User: I'm starting from an antibody Fv, a heavy chain variable domain (HC) paired with a light chain variable domain (LC). The target is the Na+-translocating membrane potential-generating system MpsC domain-containing protein from Clostridiaceae.
Target: MSLKGNLEMKISNALMHFEKEEIGRGAEEAMAHIFKDMIIVRLKKVLTPAEKRLAQSPEGRKTIKEFRYMLEDVLRSKLEAIIEDIVKVKVVSIHCDISTKTGEYLMVFVMEKDVESLFKE
Starting design, HC then LC: VH: EVQLVESGGGLVQPGGSLRLSCAASGFTKHSYQDHWVRQAPGKGLEWVAYINTYTDSKDYADSVKGRFTISADTSKNTAYLQMNSLRAEDTAVYYCSRYSRSGDGPITIEYWGQGTLVTVSS VL: DIQMTQSPSSLSASVGDRVTITCRASQANLPFYAWYQQKPGKAPKLLIYAAKTLQSGVPSRFSGSGSGTDFTLTISSLQPEDFATYYCQSDDFPATFGQGTKVEIK

A model of the two together, with the target as the first chain:
């Protein structure tokens, strides 16, 4: 496995564990991609059974998005620490959104420098 | 000024217990890994354990698993190492060290205390 | 996990000599390797991190190099205060130290 692939796997596993610990069910699958100064993470099928029931109405879908947004804000420092411990580069900002239609949770971590440069000699 | 101060070392019989403390001061960042590293007399450095309370992660060297427990009290900025079932081979100077993050660059600066001696002897 | 094999275990050198210490990781994983200096009765002091980045306040005669599994600490012109034991470390999980290299003056 390449060094980049190894880091992407560690990030995927850590965030799948994070989703399970903080939300209670985790994701069916996680994919992480390091691209320049960004780390892009897709967590698939993260909606809990309760959230799936709420997603059946427009009001419920709004509630899910607000909950996930507020939860990310509360957990920002933990998310930063998880990523920073793996790649040893500071997180500048985090951008997250959940699709109530697909159950996919998208996270983009903007890093203070180009993380791909760690793999160039 | 940044400082790490270990305490709690001493002489103990085999099978006994000790609790080490590492008090930190002068750190402004809130995301840290606290480590314990030991050095037996005349020997090299051996990593023992780490804790990061922000990620809920901790781990131990195989030589101490099941006998040592690392913990932290973030309100006191203090890390602890509970050492049980001590053996002669646990005799060492125990250092606490801290991996921290700064706002200006790479977060790889490690700070070390001056160490506390643990002697396990009959 | 990663084992760090350091050589030599000791060396004798004169002031002004170029000193080279090597460290081998059991597997290539991440580029997060560090070098520490330790004087008798003192805590270790960080010299180099991320394989080649010099810590603030460390004299420029110290340098790090290497890639993959092989890493080198070089002291370009040994000074009397450089008497110490030097350790390499993998700064990945779990952190693992080499066995150390004692540098003595001839």
């Amino acid at each position: 496995m390449s060094l980049k692939g190894n880091l992407e796997m560690k990030i995927s596993n850590a965030l799948m564990h994070f989703e399970k610990e903080e939300i209670g069910r985790g994701a069916e699958e996680a994919m992480a991609h390091i691209f320049k100064d960004m780390i892009i993470v897709r967590l698939k099928k993260v909606l809990t059974p309760a959230e799936k029931r709420l997603a059946q109405s427009p009001e419920g879908r709004k509630t899910i998005k607000e909950f996930r947004y507020m939860l990310e804000d509360v957990l920002r420092s933990k998310l930063e620490a998880i990523i920073e411990d793996i790649v040893k580069v500071k997180v500048v900002s985090i951008h997250c959104d959940i699709s109530t239609k697909t159950g996919e949770y998208l996270m983009v971590f903007v890093m203070e420098k180009d993380v791909e440069s760690l793999f160039k000699e | 000024e940044v400082q790490l101060v270990e305490s709690g070392g001493g002489l103990v019989q085999p099978g006994g217990s000790l609790r080490l403390s590492c008090a930190a001061s002068g750190f402004t960042k809130h995301s840290y890994q606290d480590h314990w590293v030991r050095q037996a007399p005349g020997k090299g450095l051996e990593w023992v354990a780490y804790i990061n309370t922000y990620t809920d992660s901790k781990d131990y060297a195989d030589s101490v698993k099941g006998r040592f427990t690392i913990s932290a009290d973030t309100s006191k900025n203090t890390a602890y190492l509970q050492m049980n079932s001590l053996r002669a081979e646990d005799t060492a100077v125990y250092y606490c060290s801290r991996y921290s993050r700064s706002g200006d660059g790479p977060i790889t600066i490690e700070y070390w205390g001056q160490g506390t001696l643990v002697t396990v002897s009959s | 996990d990663i084992q760090m094999t350091q050589s030599p275990s000791s060396l004798s050198a004169s002031v002004g000599d170029r000193v080279t210490i090597t460290c081998r990781a059991s597997q290539a994983n991440l580029p997060f390797y560090a070098w520490y200096q330790q004087k008798p009765g003192k805590a270790p002091k960080l010299l180099i991190y991320a394989a080649k980045t010099l810590q603030s306040g460390v004299p420029s005669r110290f340098s790090g190099s290497g890639s993959g599994t092989d890493f080198t600490l070089t002291i370009s012109s040994l000074q009397p205060e450089d008497f110490a034991t030097y350790y390499c470390q993998s700064d990945d999980f779990p952190a693992t130290f080499g066995q150390g290299t004692k540098v003595e003056i001839k």
How does the starting design sit on the target?

Advisor: No dependable pose is predicted for it, so I can't assign it any contacts. Everything here is computed, not measured: the structures are models, and each verdict on binding comes from how a structure prediction model judges the interface. Residues are numbered sequentially along each chain. This design is the first template; an edit that is predicted to improve on it becomes the next one.

User: Round 1 combines HC R101T/P106Y with LC D91N. The first two are in CDR-H3, the third in CDR-L3. What do they do?

Advisor: The old HC Arg101, HC Pro106 and LC Asp91 have no reliable contacts to compare. Together the edits are predicted to be advantageous, and the triple variant becomes the template. HC Thr101 now rests on target Lys90, and HC Tyr106 covers target Val89, Lys113 and Leu118, while LC Asn91 only grazes target Lys88. Tyr106 makes the broadest new contact, perhaps because an aromatic ring suits a surface that mixes greasy residues with a lysine, but the three edits aren't separated.

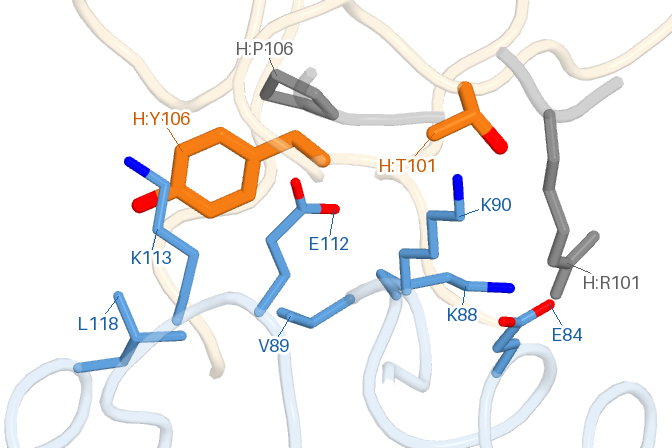
HC R101T and P106Y in close-up, old side chains gray and new ones orange, with target residues including Lys88, Val89, Lys90, Lys113 and Leu118 in blue. Throughout, dashed lines are the polar contacts of just the one model drawn; the text counts only contacts that most of the models share.

User: Round 2 pairs HC Y32F, in CDR-H1, with LC L30I, in CDR-L1. What happens?

Advisor: In the template, HC Tyr32 lies against target Ala81, and LC Leu30 sits on target Leu7 and Phe119. The pair is predicted to be tolerated, with no real change, so the template stays. HC Phe32 loses steady contact and LC Ile30 touches only target Leu3, lightly. Elsewhere, HC Asn52 gains a hydrogen bond to target Asp85 and LC Pro31 settles on Leu3, which may offset the losses.

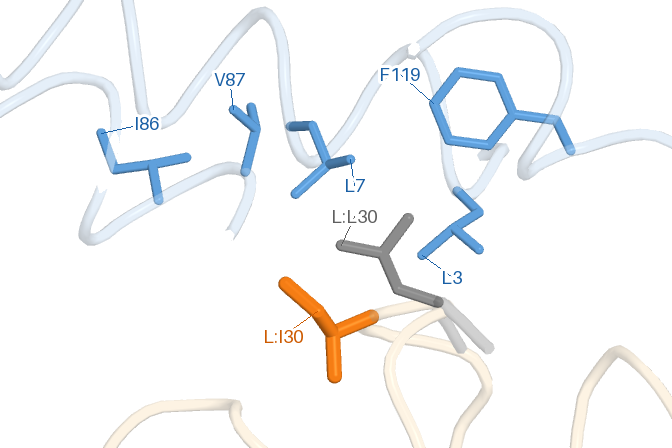
LC L30I in close-up, with target Leu3, Leu7, Ile86, Val87 and Phe119.

User: Round 3 is a single edit in CDR-H3, HC I107L. Does so small a change matter?

Advisor: HC Ile107 packs against target Glu84, Lys88 and Val89, and its backbone hydrogen-bonds with the backbone of Lys88. Leucine here is predicted to be damaging, and the template is unchanged. The variant has no trustworthy pose, so there are no new contacts to read. The two side chains are equally greasy and differ only in where they branch; shape may therefore matter, though the contacts can't confirm it.

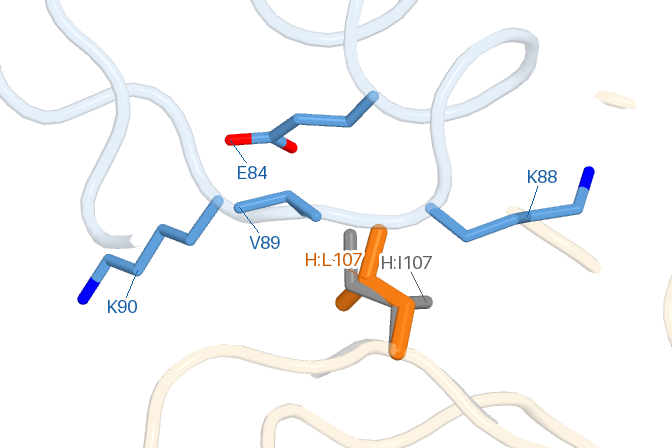
HC I107L in close-up, with target Glu84, Lys88, Val89 and Lys90.

User: Round 4 moves to CDR-H2 with HC Y50D/T55I. How do they fare?

Advisor: HC Tyr50 packs on target Asp85 and hydrogen-bonds to it, while HC Thr55 rests on target Lys78 and Ile82. Predicted to be tolerated, the pair scores about level with the template, which stays. HC Asp50 has no steady partner, plausibly because its negative charge is unwelcome beside Asp85. HC Ile55 keeps Ile82, a greasy match, but leaves Lys78.

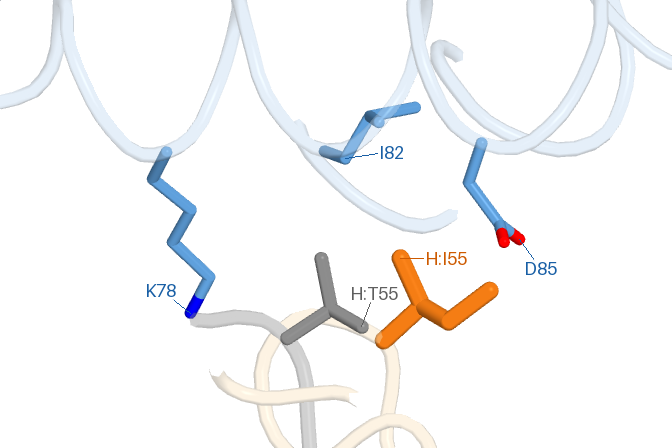
HC T55I in close-up, with target Lys78, Ile82 and Asp85.

User: Round 5 takes HC Y50N together with G105L, which is in CDR-H3. What is lost or gained?

Advisor: HC Tyr50 has the Asp85 contacts just described, and HC Gly105 shares a backbone-to-backbone hydrogen bond with target Lys90. This combination is predicted to be severely damaging, so the template holds. No reliable pose remains. Since position 50 lost its contacts in the previous round at no clear cost, suspicion falls on G105L, whose bulk may not fit where glycine has no side chain. That is an inference, as the edits were made together.

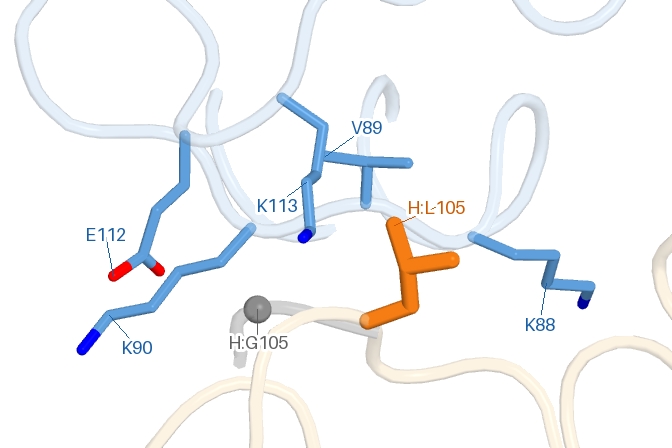
HC G105L, with the variant laid onto the earlier design's pose, near target Lys88, Val89, Lys90, Glu112 and Lys113.

User: Round 6 is LC F93S alone, in CDR-L3. What does swapping a large ring for a small polar group do?

Advisor: LC Phe93 packs on target Asp85 and Lys88. The swap is predicted to be advantageous, and F93S joins the template. LC Ser93 hydrogen-bonds to both of those residues. A polar side chain probably suits this charged pair better than a greasy ring.

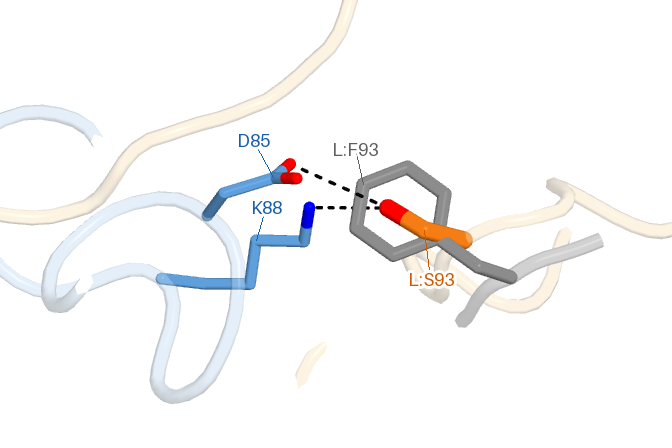
LC F93S in close-up, with target Asp85 and Lys88.

User: Round 7 joins HC I107R to LC L30F. Outcome?

Advisor: HC Ile107 now reaches target Lys90 as well as Glu84, Lys88 and Val89, and still has its backbone bond with Lys88. LC Leu30 sits on target Leu7 and Phe119. As a pair, the edits are predicted to be badly damaging; the template does not move. With no reliable pose, there are no new contacts to compare. An arginine at 107 would bring positive charge close to two lysines, a likely problem, but L30F can't be cleared of blame.

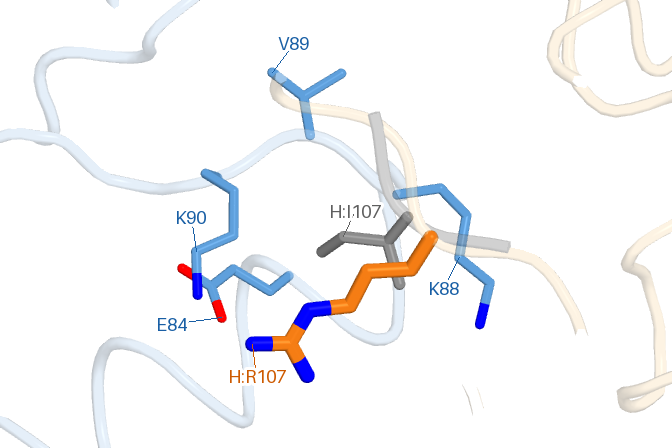
HC I107R, with the variant laid onto the earlier design's pose, near target Glu84, Lys88, Val89 and Lys90.

User: Round 8 changes two aromatics, HC Y106N and LC F32V. What does the model make of that?

Advisor: HC Tyr106 covers target Val89, Lys113 and Leu118. LC Phe32, in CDR-L1, lies on target Lys88, Val89 and Leu118. Removing both rings is predicted to be strongly damaging, and the template stays. The pose is no longer dependable. The rings share Val89 and Leu118, so losing both probably strips cover from the same greasy patch, though which loss matters more is unknown.

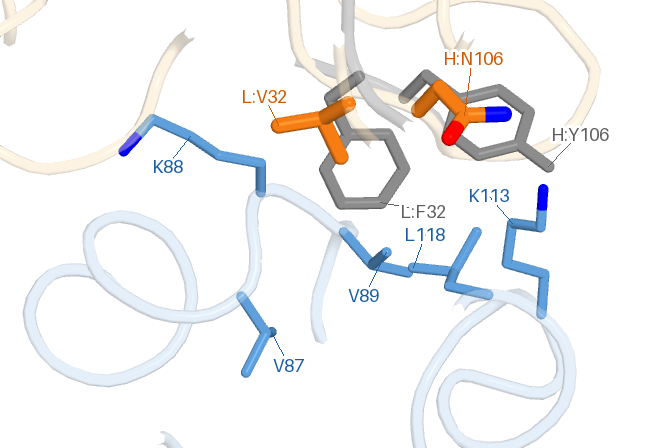
LC F32V and HC Y106N in close-up, with target Val87, Lys88, Val89, Lys113 and Leu118.

User: Round 9 tries HC Y99L/I107L, both in CDR-H3. What does it show?

Advisor: HC Tyr99 packs on target Lys88 and hydrogen-bonds to it; HC Ile107 has the contacts described in round 7. The double edit is predicted to be damaging, leaving the template as it was. HC Leu99 finds no steady contact, while HC Leu107 keeps everything but Lys90. Leucine can't hydrogen-bond through its side chain as tyrosine can, which may contribute, but I107L was also unfavorable alone, so Y99L can't take the whole blame.

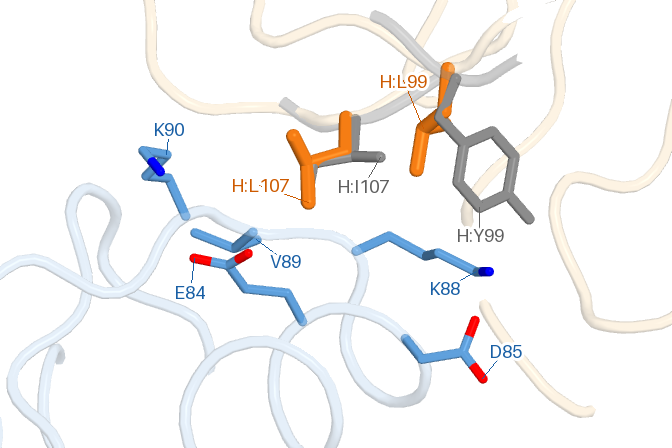
HC I107L and Y99L in close-up, with target Glu84, Asp85, Lys88, Val89 and Lys90.

User: Round 10 combines HC Y54T, in CDR-H2, with LC A95Y, in CDR-L3. What changes?

Advisor: HC Tyr54 rests on target Ser77 and Ala81, whereas LC Ala95 has no steady contact. Their combination is predicted to be advantageous and becomes the template. HC Thr54 stays on Ala81, and LC Tyr95 both packs on and hydrogen-bonds to target Lys88. HC Asn52 gains a hydrogen bond to Asp85 as HC Tyr50 loses its own; LC Phe32 comes off Val89, and LC Ser93 drops its bond to Lys88. The new tyrosine's ring and hydroxyl offer Lys88 more than alanine could, a plausible source of the gain, though Y54T isn't tested separately.

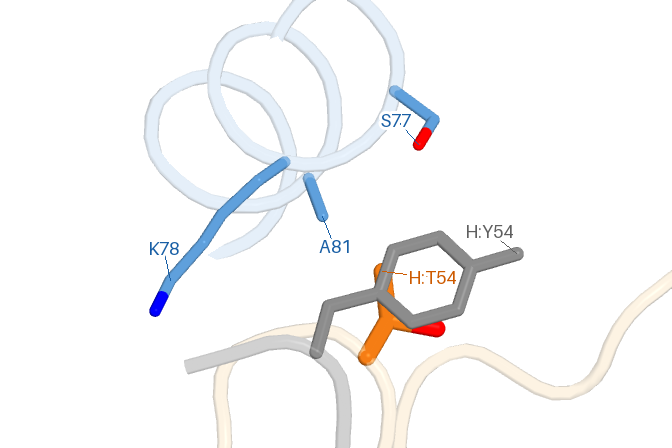
HC Y54T in close-up, with target Ser77, Lys78 and Ala81.

User: Round 11 stacks three edits: HC T54I/G105L and LC P31E. How does the template take them?

Advisor: HC Thr54 touches target Ala81, HC Gly105 keeps its backbone bond with Lys90, and LC Pro31, in CDR-L1, lies on target Leu118 and Phe119. The trio is predicted to be severely damaging, so the template stays. Again no reliable pose survives. Glu31 would set a charge against two greasy residues, and G105L has now appeared in two poor combinations, but neither is isolated.

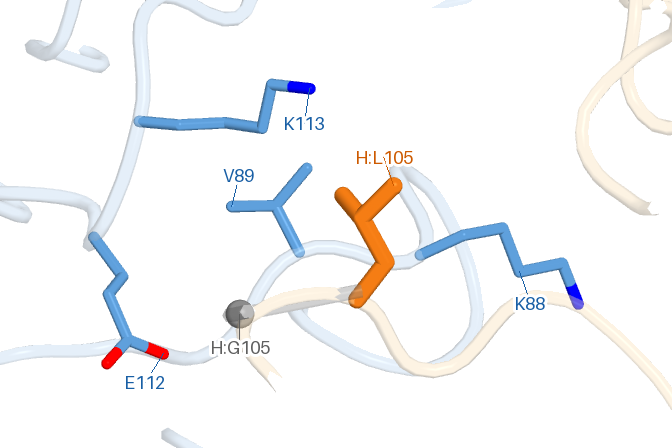
HC G105L in close-up, with target Lys88, Val89, Glu112 and Lys113.

User: Round 12 rewrites three neighbors in CDR-H3: HC G105M/Y106W/I107F. Can larger side chains do the job?

Advisor: In the template, Gly105 and Ile107 hold backbone bonds with Lys90 and Lys88, Tyr106 covers Val89, Lys113 and Leu118, and Ile107 also packs on Glu84, Lys88 and Val89. The triple edit is predicted to be heavily damaging; the template remains. Met105 packs on Lys113, Trp106 on Lys88 and Val89, and Phe107 on Lys88 alone. Both backbone bonds vanish, and LC Tyr95 no longer packs on Lys88. The added bulk has probably shifted the loop, but no single edit can be blamed.

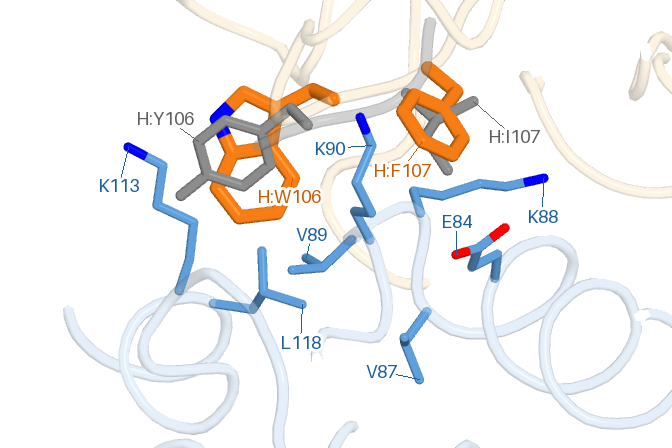
HC Y106W and I107F in close-up, with target residues including Glu84, Lys88, Val89, Lys113 and Leu118.

User: Round 13 returns to CDR-H1 with HC Y32N alone. What now?

Advisor: HC Tyr32 packs on target Glu84 in this template. Asparagine is predicted to be damaging, and the template is kept. HC Asn32 only brushes Ala81 and Glu84. HC Tyr99 and LC Tyr95 stop packing on Lys88, and LC Phe32 leaves Leu118, while LC Leu30 gains Phe119 and LC Asp92 gains Lys88. Phenylalanine was tolerated here in round 2, alongside L30I, so the aromatic ring may matter more than the hydroxyl.

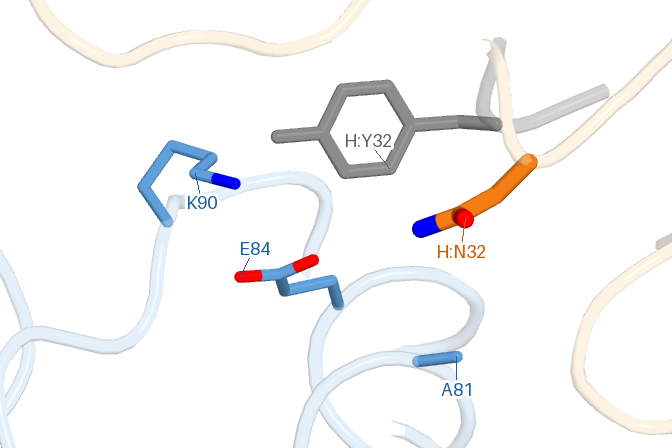
HC Y32N in close-up, with target Ala81, Glu84 and Lys90.

User: Round 14 pairs HC Y99M with LC L30I. Where does that land?

Advisor: HC Tyr99 packs on target Lys88, and LC Leu30 lightly touches Leu3 and Leu7. The pair is predicted to be advantageous and becomes the template. HC Met99 still packs on Lys88, and LC Ile30 grazes only Leu3. LC Asp92 now forms a salt bridge with Lys88, a natural match of opposite charges that may account for the gain, though neither edit is isolated.

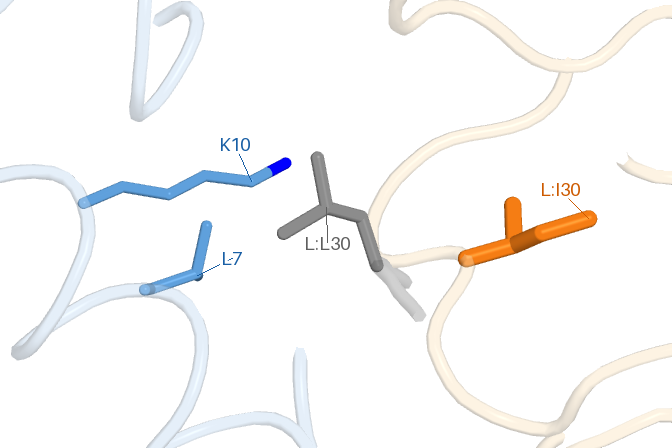
LC L30I in close-up, with target Leu7 and Lys10.

User: Which design is best overall, then?

Advisor: The round 14 design, which is predicted to be far better than the start and has a confident modelled interface.
Final design, HC then LC: VH: EVQLVESGGGLVQPGGSLRLSCAASGFTKHSYQDHWVRQAPGKGLEWVAYINTTTDSKDYADSVKGRFTISADTSKNTAYLQMNSLRAEDTAVYYCSRMSTSGDGYITIEYWGQGTLVTVSS VL: DIQMTQSPSSLSASVGDRVTITCRASQANIPFYAWYQQKPGKAPKLLIYAAKTLQSGVPSRFSGSGSGTDFTLTISSLQPEDFATYYCQSNDSPYTFGQGTKVEIK

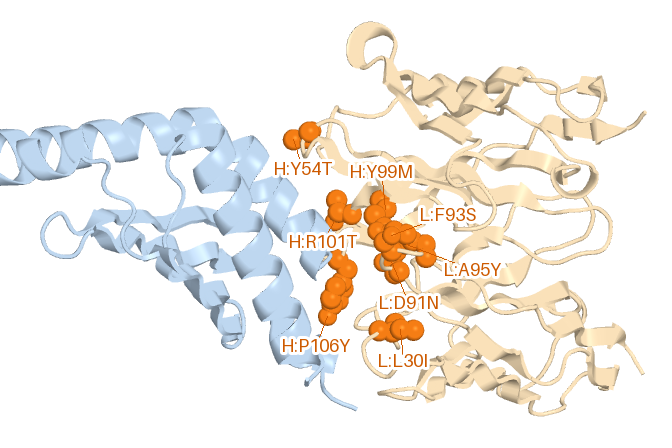
The whole final complex, target pale blue and binder pale orange, with side chains that differ from the start shown as orange spheres.

User: What does this target want from a binder?

Advisor: The predictions favor a CDR-H3 that lies along target residues 88 to 90. HC Gly105 and Ile107 make backbone bonds there. Keep the glycine, since every larger residue tried came in a failing combination, and keep the isoleucine, since leucine was unfavorable even alone. HC 106 favors tyrosine over asparagine or tryptophan, though those two were tested only alongside other edits.

Lys88 is the hub. It favors LC Tyr95 and LC Asp92, which also pairs with Lys10, and it accepts methionine at HC 99. At LC 93, a small polar serine is favored over phenylalanine. Near Leu118, LC Phe32 offers a useful ring, while LC Pro31 suits Leu3 and Leu7; a valine and a glutamate at those positions appeared only in failing combinations.

CDR-H2 should offer polar groups to Asp85, as HC Asn52, Thr55 and Ser57 do, and a negative charge to Lys78, as HC Asp56 does. HC 32 seems to want an aromatic ring. Avoid bulk at HC 105, and be wary of positive charge facing Lys88 and Lys90 or negative charge on the greasy patch, two cautions that rest on combined edits.